Student: The target is a DUF3234 domain-containing protein from Thermus.

Target sequence: MAPDLSGTWYVLEGDPGEHLVVEALGERLSGIWTSRELAEAFLAHHPHLGMRVSALESRALKEAYLRALGMLQVEAVMVDYRPGTHRAQVARVKDLLEEVRRA

Starting nanobody, numbered sequentially along the chain: QVQLQESGGGLVQAGGSLRLSCAASGTIGSIDIMGWYRQAPGKERELVASIKSGGNTYYADSVKGRFTISRDNAKNTVYLQMNSLKPEDTAVYYCAVLVRSRGSRGALYLYWGQGTQVTVSS

Backbone model:
């Protein structure tokens, strides 16, 4: 079942142009959370990141984020990722960009 | 759901060999990437090796030439052949997979196993 990402996206940002990047299985990934609470919970587990939760409420903001990830060679995101779990839902940046532009 | 079953860990003397296996089962449509991580006491988890469905492989510099990753697509199983083992290879080894689930939407998931202990004695 594909994730429901039609609402507001919550993402982690640091200084301008700085986004969360993690590596899994040789892939570079960032994160999208479907609620501020989930994103804040992730930050609480990683208190030294120096990032904040940003809300992406518009298609323009979502598209800008996805294009910024592409510039960082990040091709996928984990959705609603919770540290310590045995699985994470993943979405491809390319697929999300198509959905955002179509909607 | 997908479940991962790791096996093949154990105690071995330096210079010895072990072969790890990880079988994926459940609602699997396709497996894009399979791989192995390890975590030694007091160290961060590191990617050891991975293999994509097309056969492309990655190896950490510390294991190149000694470890070989392979996969059996019919069994949804990944193997890590570990030769010329050193005490510094001692760690818990974790299987991980990137899986597209079976179904009309084909959701993509990253799964991690519970780990298997490898101990290399000097």
């Amino acid at each position: 079942m594909a994730p429901d990402l039609s609402g507001t996206w919550y993402v982690l940002e640091g200084d301008p142009g700085e986004h969360l990047v993690v590596e899994a299985l040789g892939e570079r990934l960032s994160g999208i959370w479907t609620s501020r609470e989930l994103a804040e919970a992730f930050l609480a587990h990683h208190p030294h990141l120096g990032m904040r939760v940003s809300a992406l409420e518009s298609r323009a903001l979502k598209e800008a984020y996805l294009r910024a990830l592409g510039m960082l060679q990040v091709e996928a995101v984990m959705v609603d990722y919770r540290p310590g779990t045995h699985r994470a839902q993943v979405a491809r940046v390319k697929d999300l960009l198509e959905e955002v532009r179509r909607a | 759901q997908v479940q991962l079953q790791e096996s093949g860990g154990g105690l071995v003397q330096a210079g010895g060999s072990l072969r790890l296996s990880c079988a994926a089962s459940g609602t699997i449509g396709s497996i894009d990437i399979m791989g192995w991580y390890r975590q030694a006491p007091g160290k961060e988890r590191e990617l050891v090796a991975s293999i994509k469905s097309g056969g492309n492989t990655y190896y950490a510099d510390s294991v190149k030439g000694r470890f070989t990753i392979s996969r059996d697509n019919a069994k949804n199983t990944v193997y890590l052949q570990m030769n010329s083992l050193k005490p510094e290879d001692t760690a818990v080894y974790y299987c991980a997979v990137l899986v597209r689930s079976r179904g009309s939407r084909g959701a993509l998931y990253l799964y991690w196993g519970q780990g298997t202990q490898v101990t290399v004695s000097s």

Tutor: All structures and binding effects here are computed predictions, not measurements.

Student: What does D32E do in the binder's CDR1?

Tutor: The calculation strongly favors it, and it becomes the incumbent. Glu32 keeps the salt bridge that Asp32 makes with target Arg92, and binder Leu110 gains contact with target Val90. The longer side chain may let the charges pair while the binder settles more comfortably.

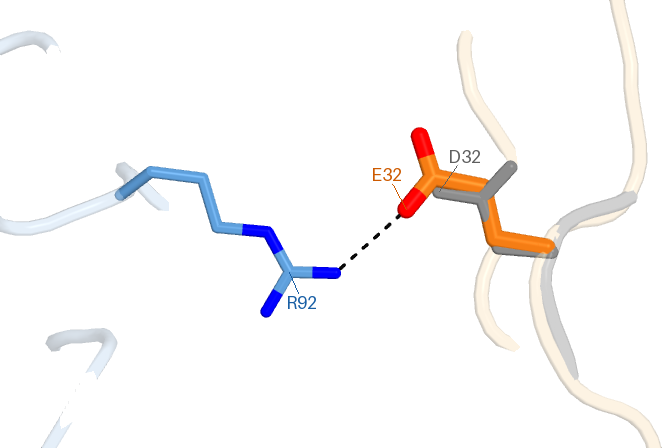
D32E beside target Arg92, with the old side chain gray, the new one orange and the target blue. In every panel, a dashed line is a polar contact in that particular model; the description keeps to bonds found in a majority of the models.

Student: With Glu32 in place, what about S101F in CDR3?

Tutor: It makes little difference, so Ser101 stays. Neither side chain has a lasting contact with the target, and a new contact between binder Tyr109 and target Ala88 brings no evident benefit.

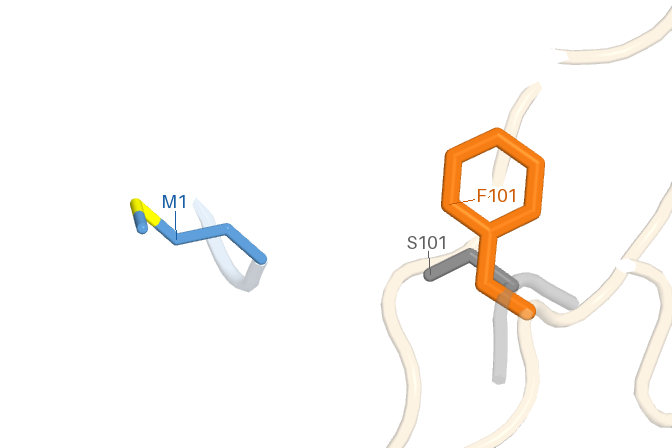
S101F with target Met1.

Student: And E32F/R105P/L110Y, across CDR1 and CDR3?

Tutor: This mutant is strongly disfavored. The binder adopts a different pose: Phe32 loses the salt bridge, and Pro105 meets target Met71 and Leu72, whereas Arg105 has no steady partner. Binder Leu110 normally nestles among target Ala24, Leu25, Met78 and Val90, with a backbone hydrogen bond to Ala88. Tyr110 instead lies along target Val21 to Glu23 and against His46. No single mutation can be blamed.

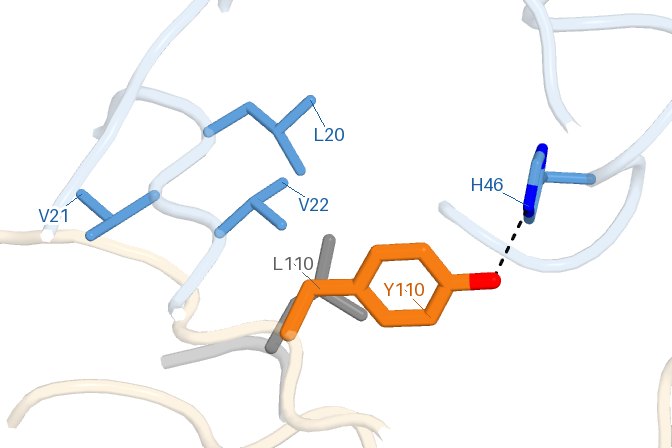
L110Y with target Leu20, Val21, Val22 and His46, the incumbent overlaid on the mutant's pose.

Student: How does Y109R in CDR3 fare?

Tutor: It is neither favored nor disfavored, and is not kept. Tyr109 rests against target Arg87 and Gln89. Arginine retains the Gln89 contact but brings a positive charge near Arg87, which appears tolerable.

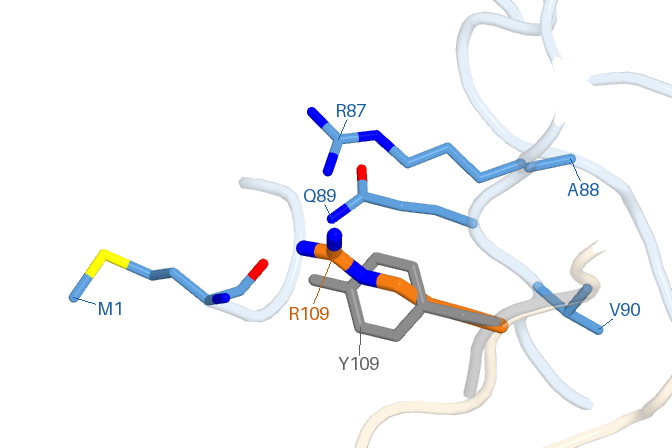
Y109R with target Met1 and Arg87 through Val90.

Student: What about its neighbor, L108W?

Tutor: The result is about level, so Leu108 remains. Both residues form a backbone hydrogen bond with target Val90 and lie against Val90 and Arg92. The mutant loses the bridge from binder Glu32 to target Arg92, so either the larger ring compensates or that bridge is not essential.

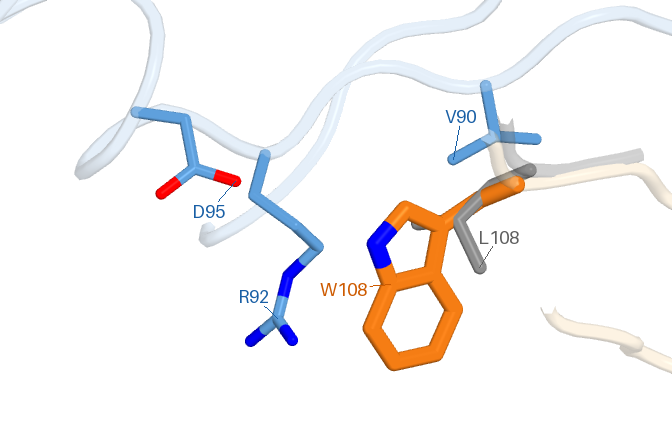
L108W with target Val90, Arg92 and Asp95.

Student: What happens with K52R in CDR2?

Tutor: The calculation has no real preference, and Lys52 stays. Either side chain makes a salt bridge with target Glu27, suggesting that the positive charge matters more than its shape.

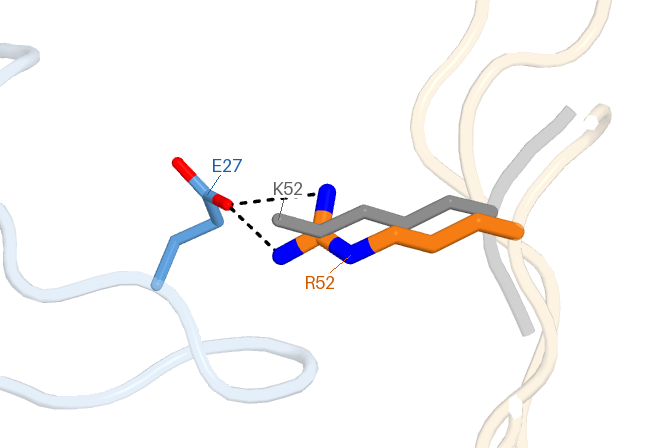
K52R with target Glu27.

Student: And L98E/Y109R/L110I, all in CDR3?

Tutor: It is heavily disfavored. No reliable pose emerges, so the new contacts are unknown. Y109R alone is neutral, which casts suspicion on the others: Glu98 puts a charge where leucine touches target Val90, and Ile110 branches closer to the backbone than leucine does. Their effects cannot be separated.

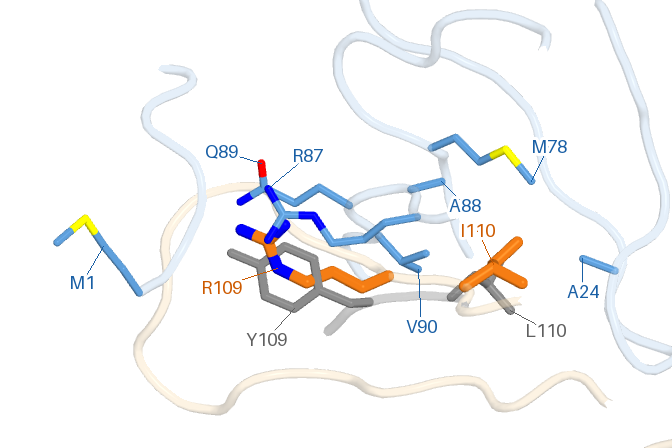
L110I and Y109R overlaid on the incumbent's pose, with target residues including Ala24, Met78, Arg87 and Val90.

Student: What does K52Y do in CDR2?

Tutor: The calculation strongly disfavors it. Tyr52 still hydrogen-bonds to target Glu27, but the salt bridge is gone. Since lysine and arginine perform alike, the likely reason is that this carboxylate needs a positive partner.

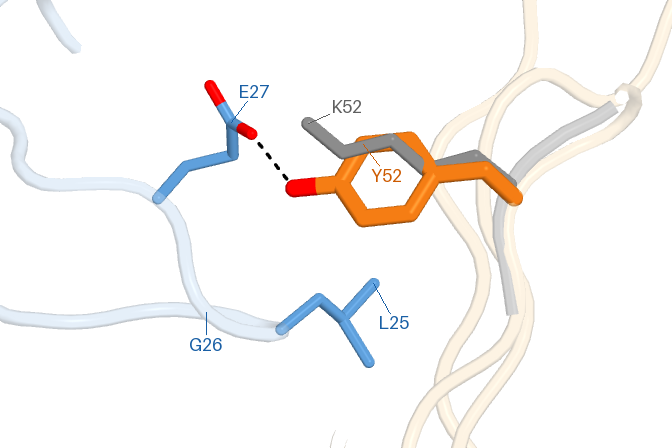
K52Y with target Leu25, Gly26 and Glu27.

Student: How about G35P, at the end of CDR1?

Tutor: It is disfavored by a wide margin. Gly35 only grazes target Leu25, and the proline mutant cannot be placed with confidence. Proline restricts the backbone and removes its amide hydrogen, so it may disturb the nanobody's own strand.

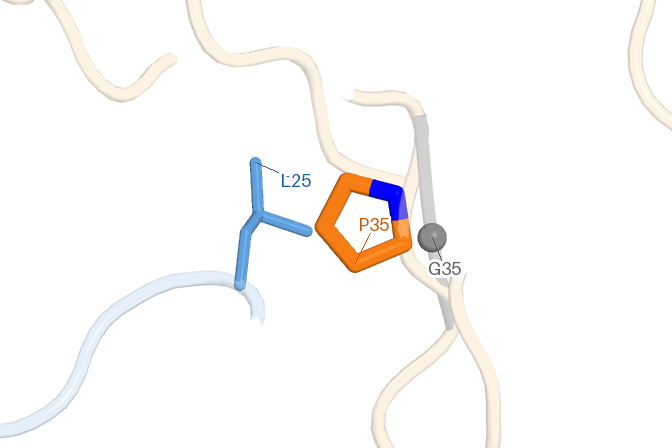
G35P overlaid on the incumbent's pose, with target Leu25.

Student: And L110M in CDR3?

Tutor: That is strongly disfavored, with no dependable model of the complex. Methionine is hydrophobic too, but longer and more flexible. The target patch around Ala24, Met78 and Val90 may require leucine's particular shape.

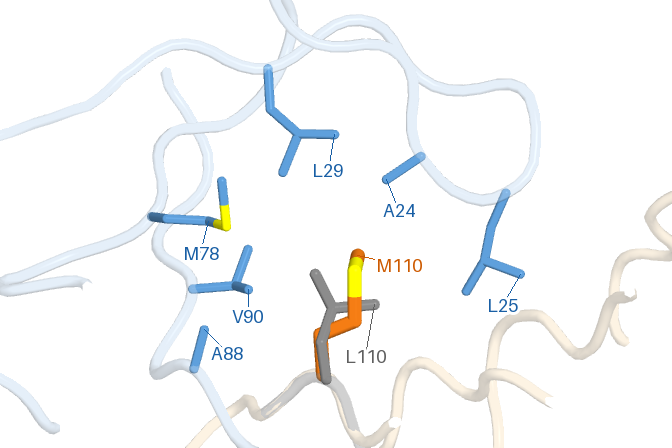
L110M with target Ala24, Leu25, Leu29, Met78, Ala88 and Val90.

Student: What comes of S101Y/L108F/L110Q in the same loop?

Tutor: The calculation sharply disfavors it and finds no convincing pose. Other aromatic residues are tolerated at binder positions 101 and 108, so polar Gln110 facing a hydrophobic patch is the likeliest cause, though it is not isolated here.

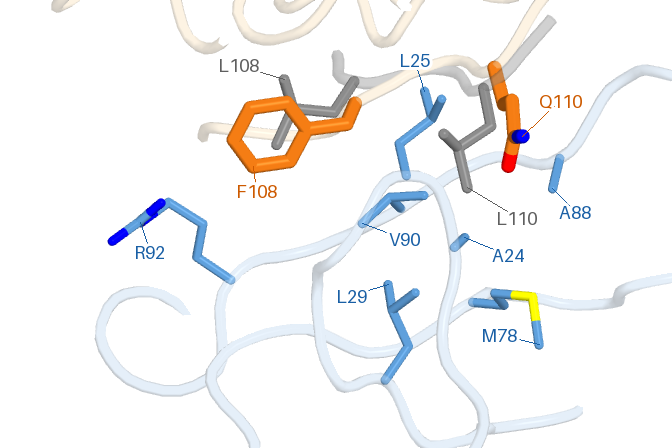
L110Q and L108F with target residues including Leu25, Met78, Val90 and Arg92.

Student: What about L110W alone?

Tutor: It is heavily disfavored. The pose shifts, taking Trp110 to target Leu20, Val22, Phe42, His46 and Leu49, with backbone hydrogen bonds to Val21 and Glu23. The ring is probably too large for leucine's site, and its new contacts do not make up for leaving it.

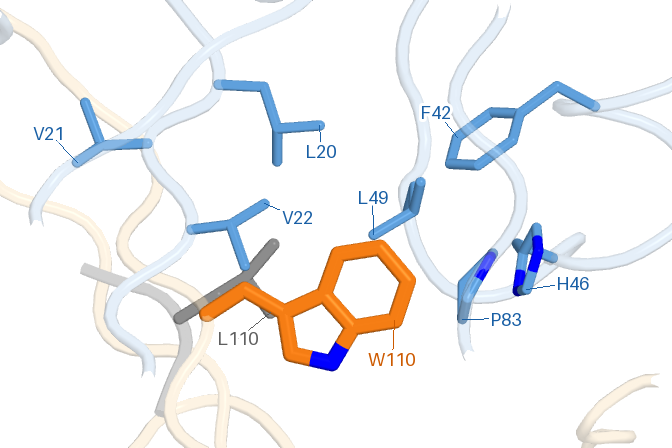
L110W with target residues including Leu20, Val22, Phe42 and His46, the incumbent overlaid on the mutant's pose.

Student: How does Y111V, at the end of CDR3, turn out?

Tutor: It is favored, and joins Glu32 in the incumbent. Tyr111 leans on target Arg87, whereas Val111 only brushes His86 and Arg87. Meanwhile binder Gln1 gains packing against that arginine, and binder Val2 hydrogen-bonds to it through its backbone. The smaller residue may make room for the nanobody's N-terminus.

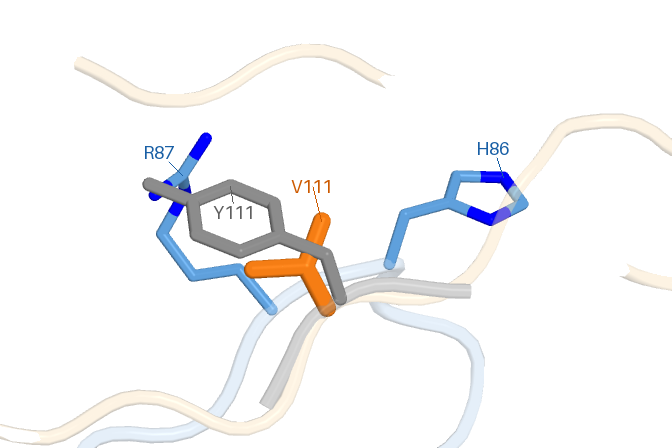
Y111V with target His86 and Arg87.

Student: And G35F/Y109R/L110D, in CDR1 and CDR3?

Tutor: This combination is strongly disfavored, and its placement is too uncertain to assign contacts. Phe35 adds bulk near target Leu25, while Asp110 would bring a charge to the hydrophobic patch. Either could be responsible; Y109R alone is neutral on the earlier incumbent.

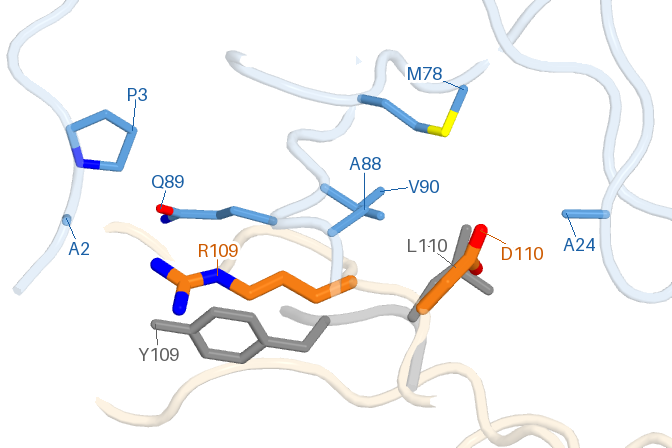
L110D and Y109R overlaid on the incumbent's pose, with target residues including Ala24, Met78, Gln89 and Val90.

Student: What does E32D/A107V/V111Y do in those loops?

Tutor: The calculation disfavors it by a large margin. Val107 packs against target Ala2 and Gln89, where alanine only skims Gln89. Asp32 still pairs with target Arg92, and Tyr111 returns to target Arg87. However, the newly gained N-terminal contacts disappear, and binder Leu110 loses target Ala24. Undoing both accepted mutations plausibly explains the result, leaving the effect of A107V unknown.

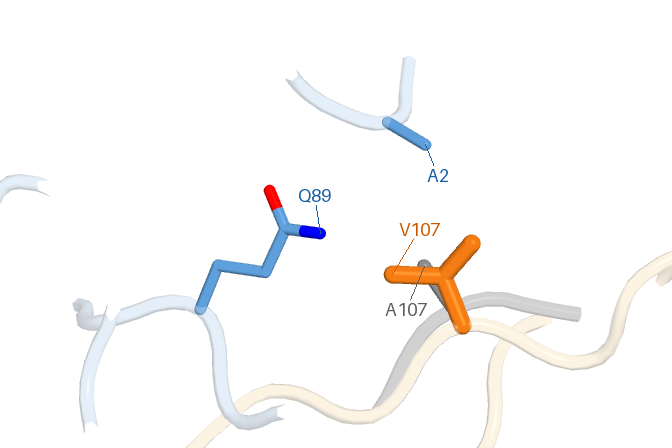
A107V with target Ala2 and Gln89.

Student: How about L98Y in CDR3?

Tutor: It is strongly disfavored. Leu98 touches target Val90, but Tyr98 appears in another pose, hydrogen-bonding to target His46 and lying against His46 and Leu49. The original arrangement may have no room for the ring.

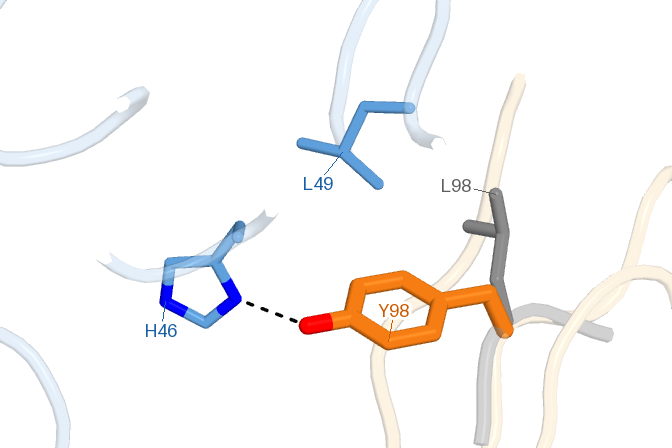
L98Y with target His46 and Leu49, the incumbent overlaid on the mutant's pose.

Student: And G29F/T57I/R100E, one in each CDR?

Tutor: The calculation favors this mutant, and all three mutations enter the incumbent. Binder Arg100 sits near the like-charged target Arg92, while Glu100 makes only glancing contact with it. Positions 29 and 57 have no persistent target contact before or after. Relief of repulsion is a reasonable inference, but no mutant isolates it.

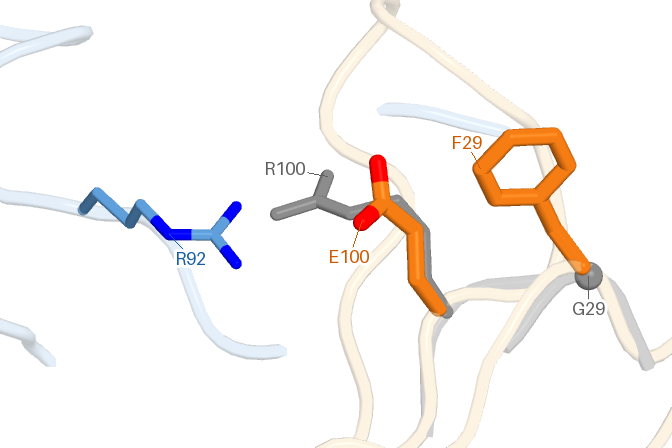
R100E and G29F with target Arg92.

Student: What happens with V111M in CDR3?

Tutor: It is disfavored, so valine stays. Met111 packs against target Arg87, but binder Gln1 stops doing so, and binder Leu110 loses target Met78 and Val90. As with tyrosine, a larger residue here seems to gain its own contact at the expense of others.

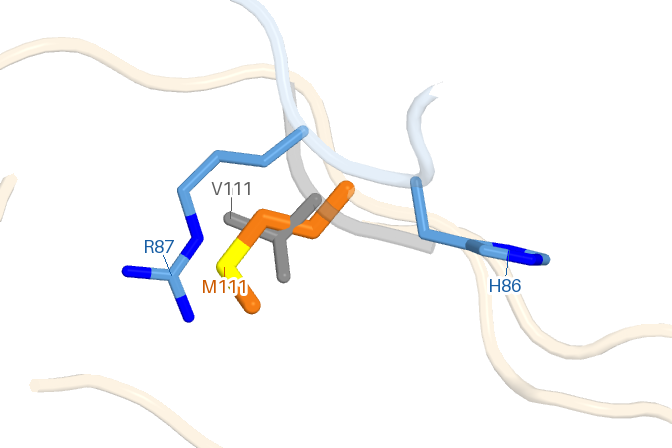
V111M with target His86 and Arg87.

Student: And I33G in CDR1?

Tutor: The calculation disfavors it. Ile33 lies against target Leu25 and Glu27, whereas glycine scarcely reaches Leu25. Binder Tyr37 and Leu47 pick up target Glu23, and binder Ser50 meets Leu25, but Tyr37 loses its packing on Leu25 and binder Leu110 loses target Met78 and Val90. Isoleucine probably helps seat the surrounding interface.

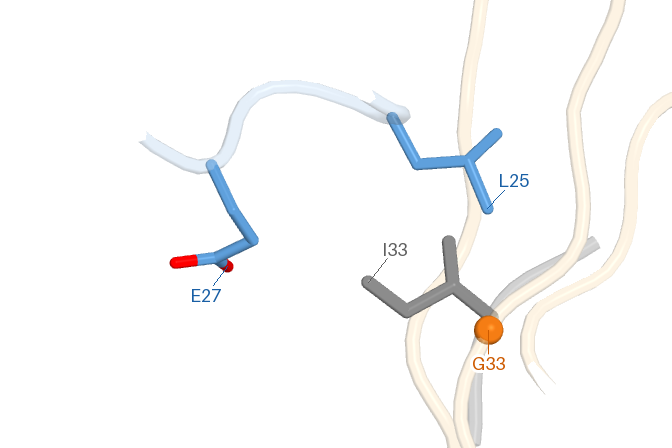
I33G with target Leu25 and Glu27.

Student: Which design comes out best overall?

Tutor: The incumbent carrying G29F/D32E/T57I/R100E/Y111V. It is strongly favored over the starting nanobody, and its interface is predicted with confidence.

Final sequence: QVQLQESGGGLVQAGGSLRLSCAASGTIFSIEIMGWYRQAPGKERELVASIKSGGNIYYADSVKGRFTISRDNAKNTVYLQMNSLKPEDTAVYYCAVLVESRGSRGALYLVWGQGTQVTVSS

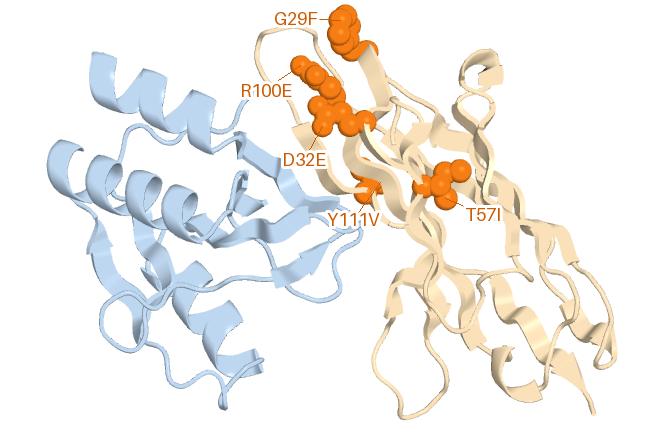
The whole final complex, with the target pale blue, the binder pale orange and side chains that differ from the start as orange spheres.

Student: So what does this target want from a binder?

Tutor: The predictions favor a binder that runs alongside the target from His86 to Val90, with backbone hydrogen bonds from binder Leu108, Leu110 and Trp112 to target Val90, Ala88 and His86, respectively. Position 110 appears to need leucine against target Ala24, Met78 and Val90: every mutant replacing it is strongly disfavored, although only methionine and tryptophan are tested alone. Binder positions 108 and 109 are more forgiving, accepting tryptophan and arginine, respectively.

Nearby, the favored models surround target Leu25 with hydrophobic side chains from binder Ile33, Tyr37, Leu47 and Ala96. They also match charges, with lysine or arginine at binder position 52 for target Glu27, and glutamate rather than aspartate at 32 for target Arg92. Replacing binder Arg100 with glutamate may help too. At 111, compact valine is preferred to tyrosine or methionine.

The predictions argue against proline at binder position 35, glycine at 33, and tyrosine at 52 or 98. More generally, they give little reason to add bulk for a new contact when it disturbs the seating of the rest of the binder.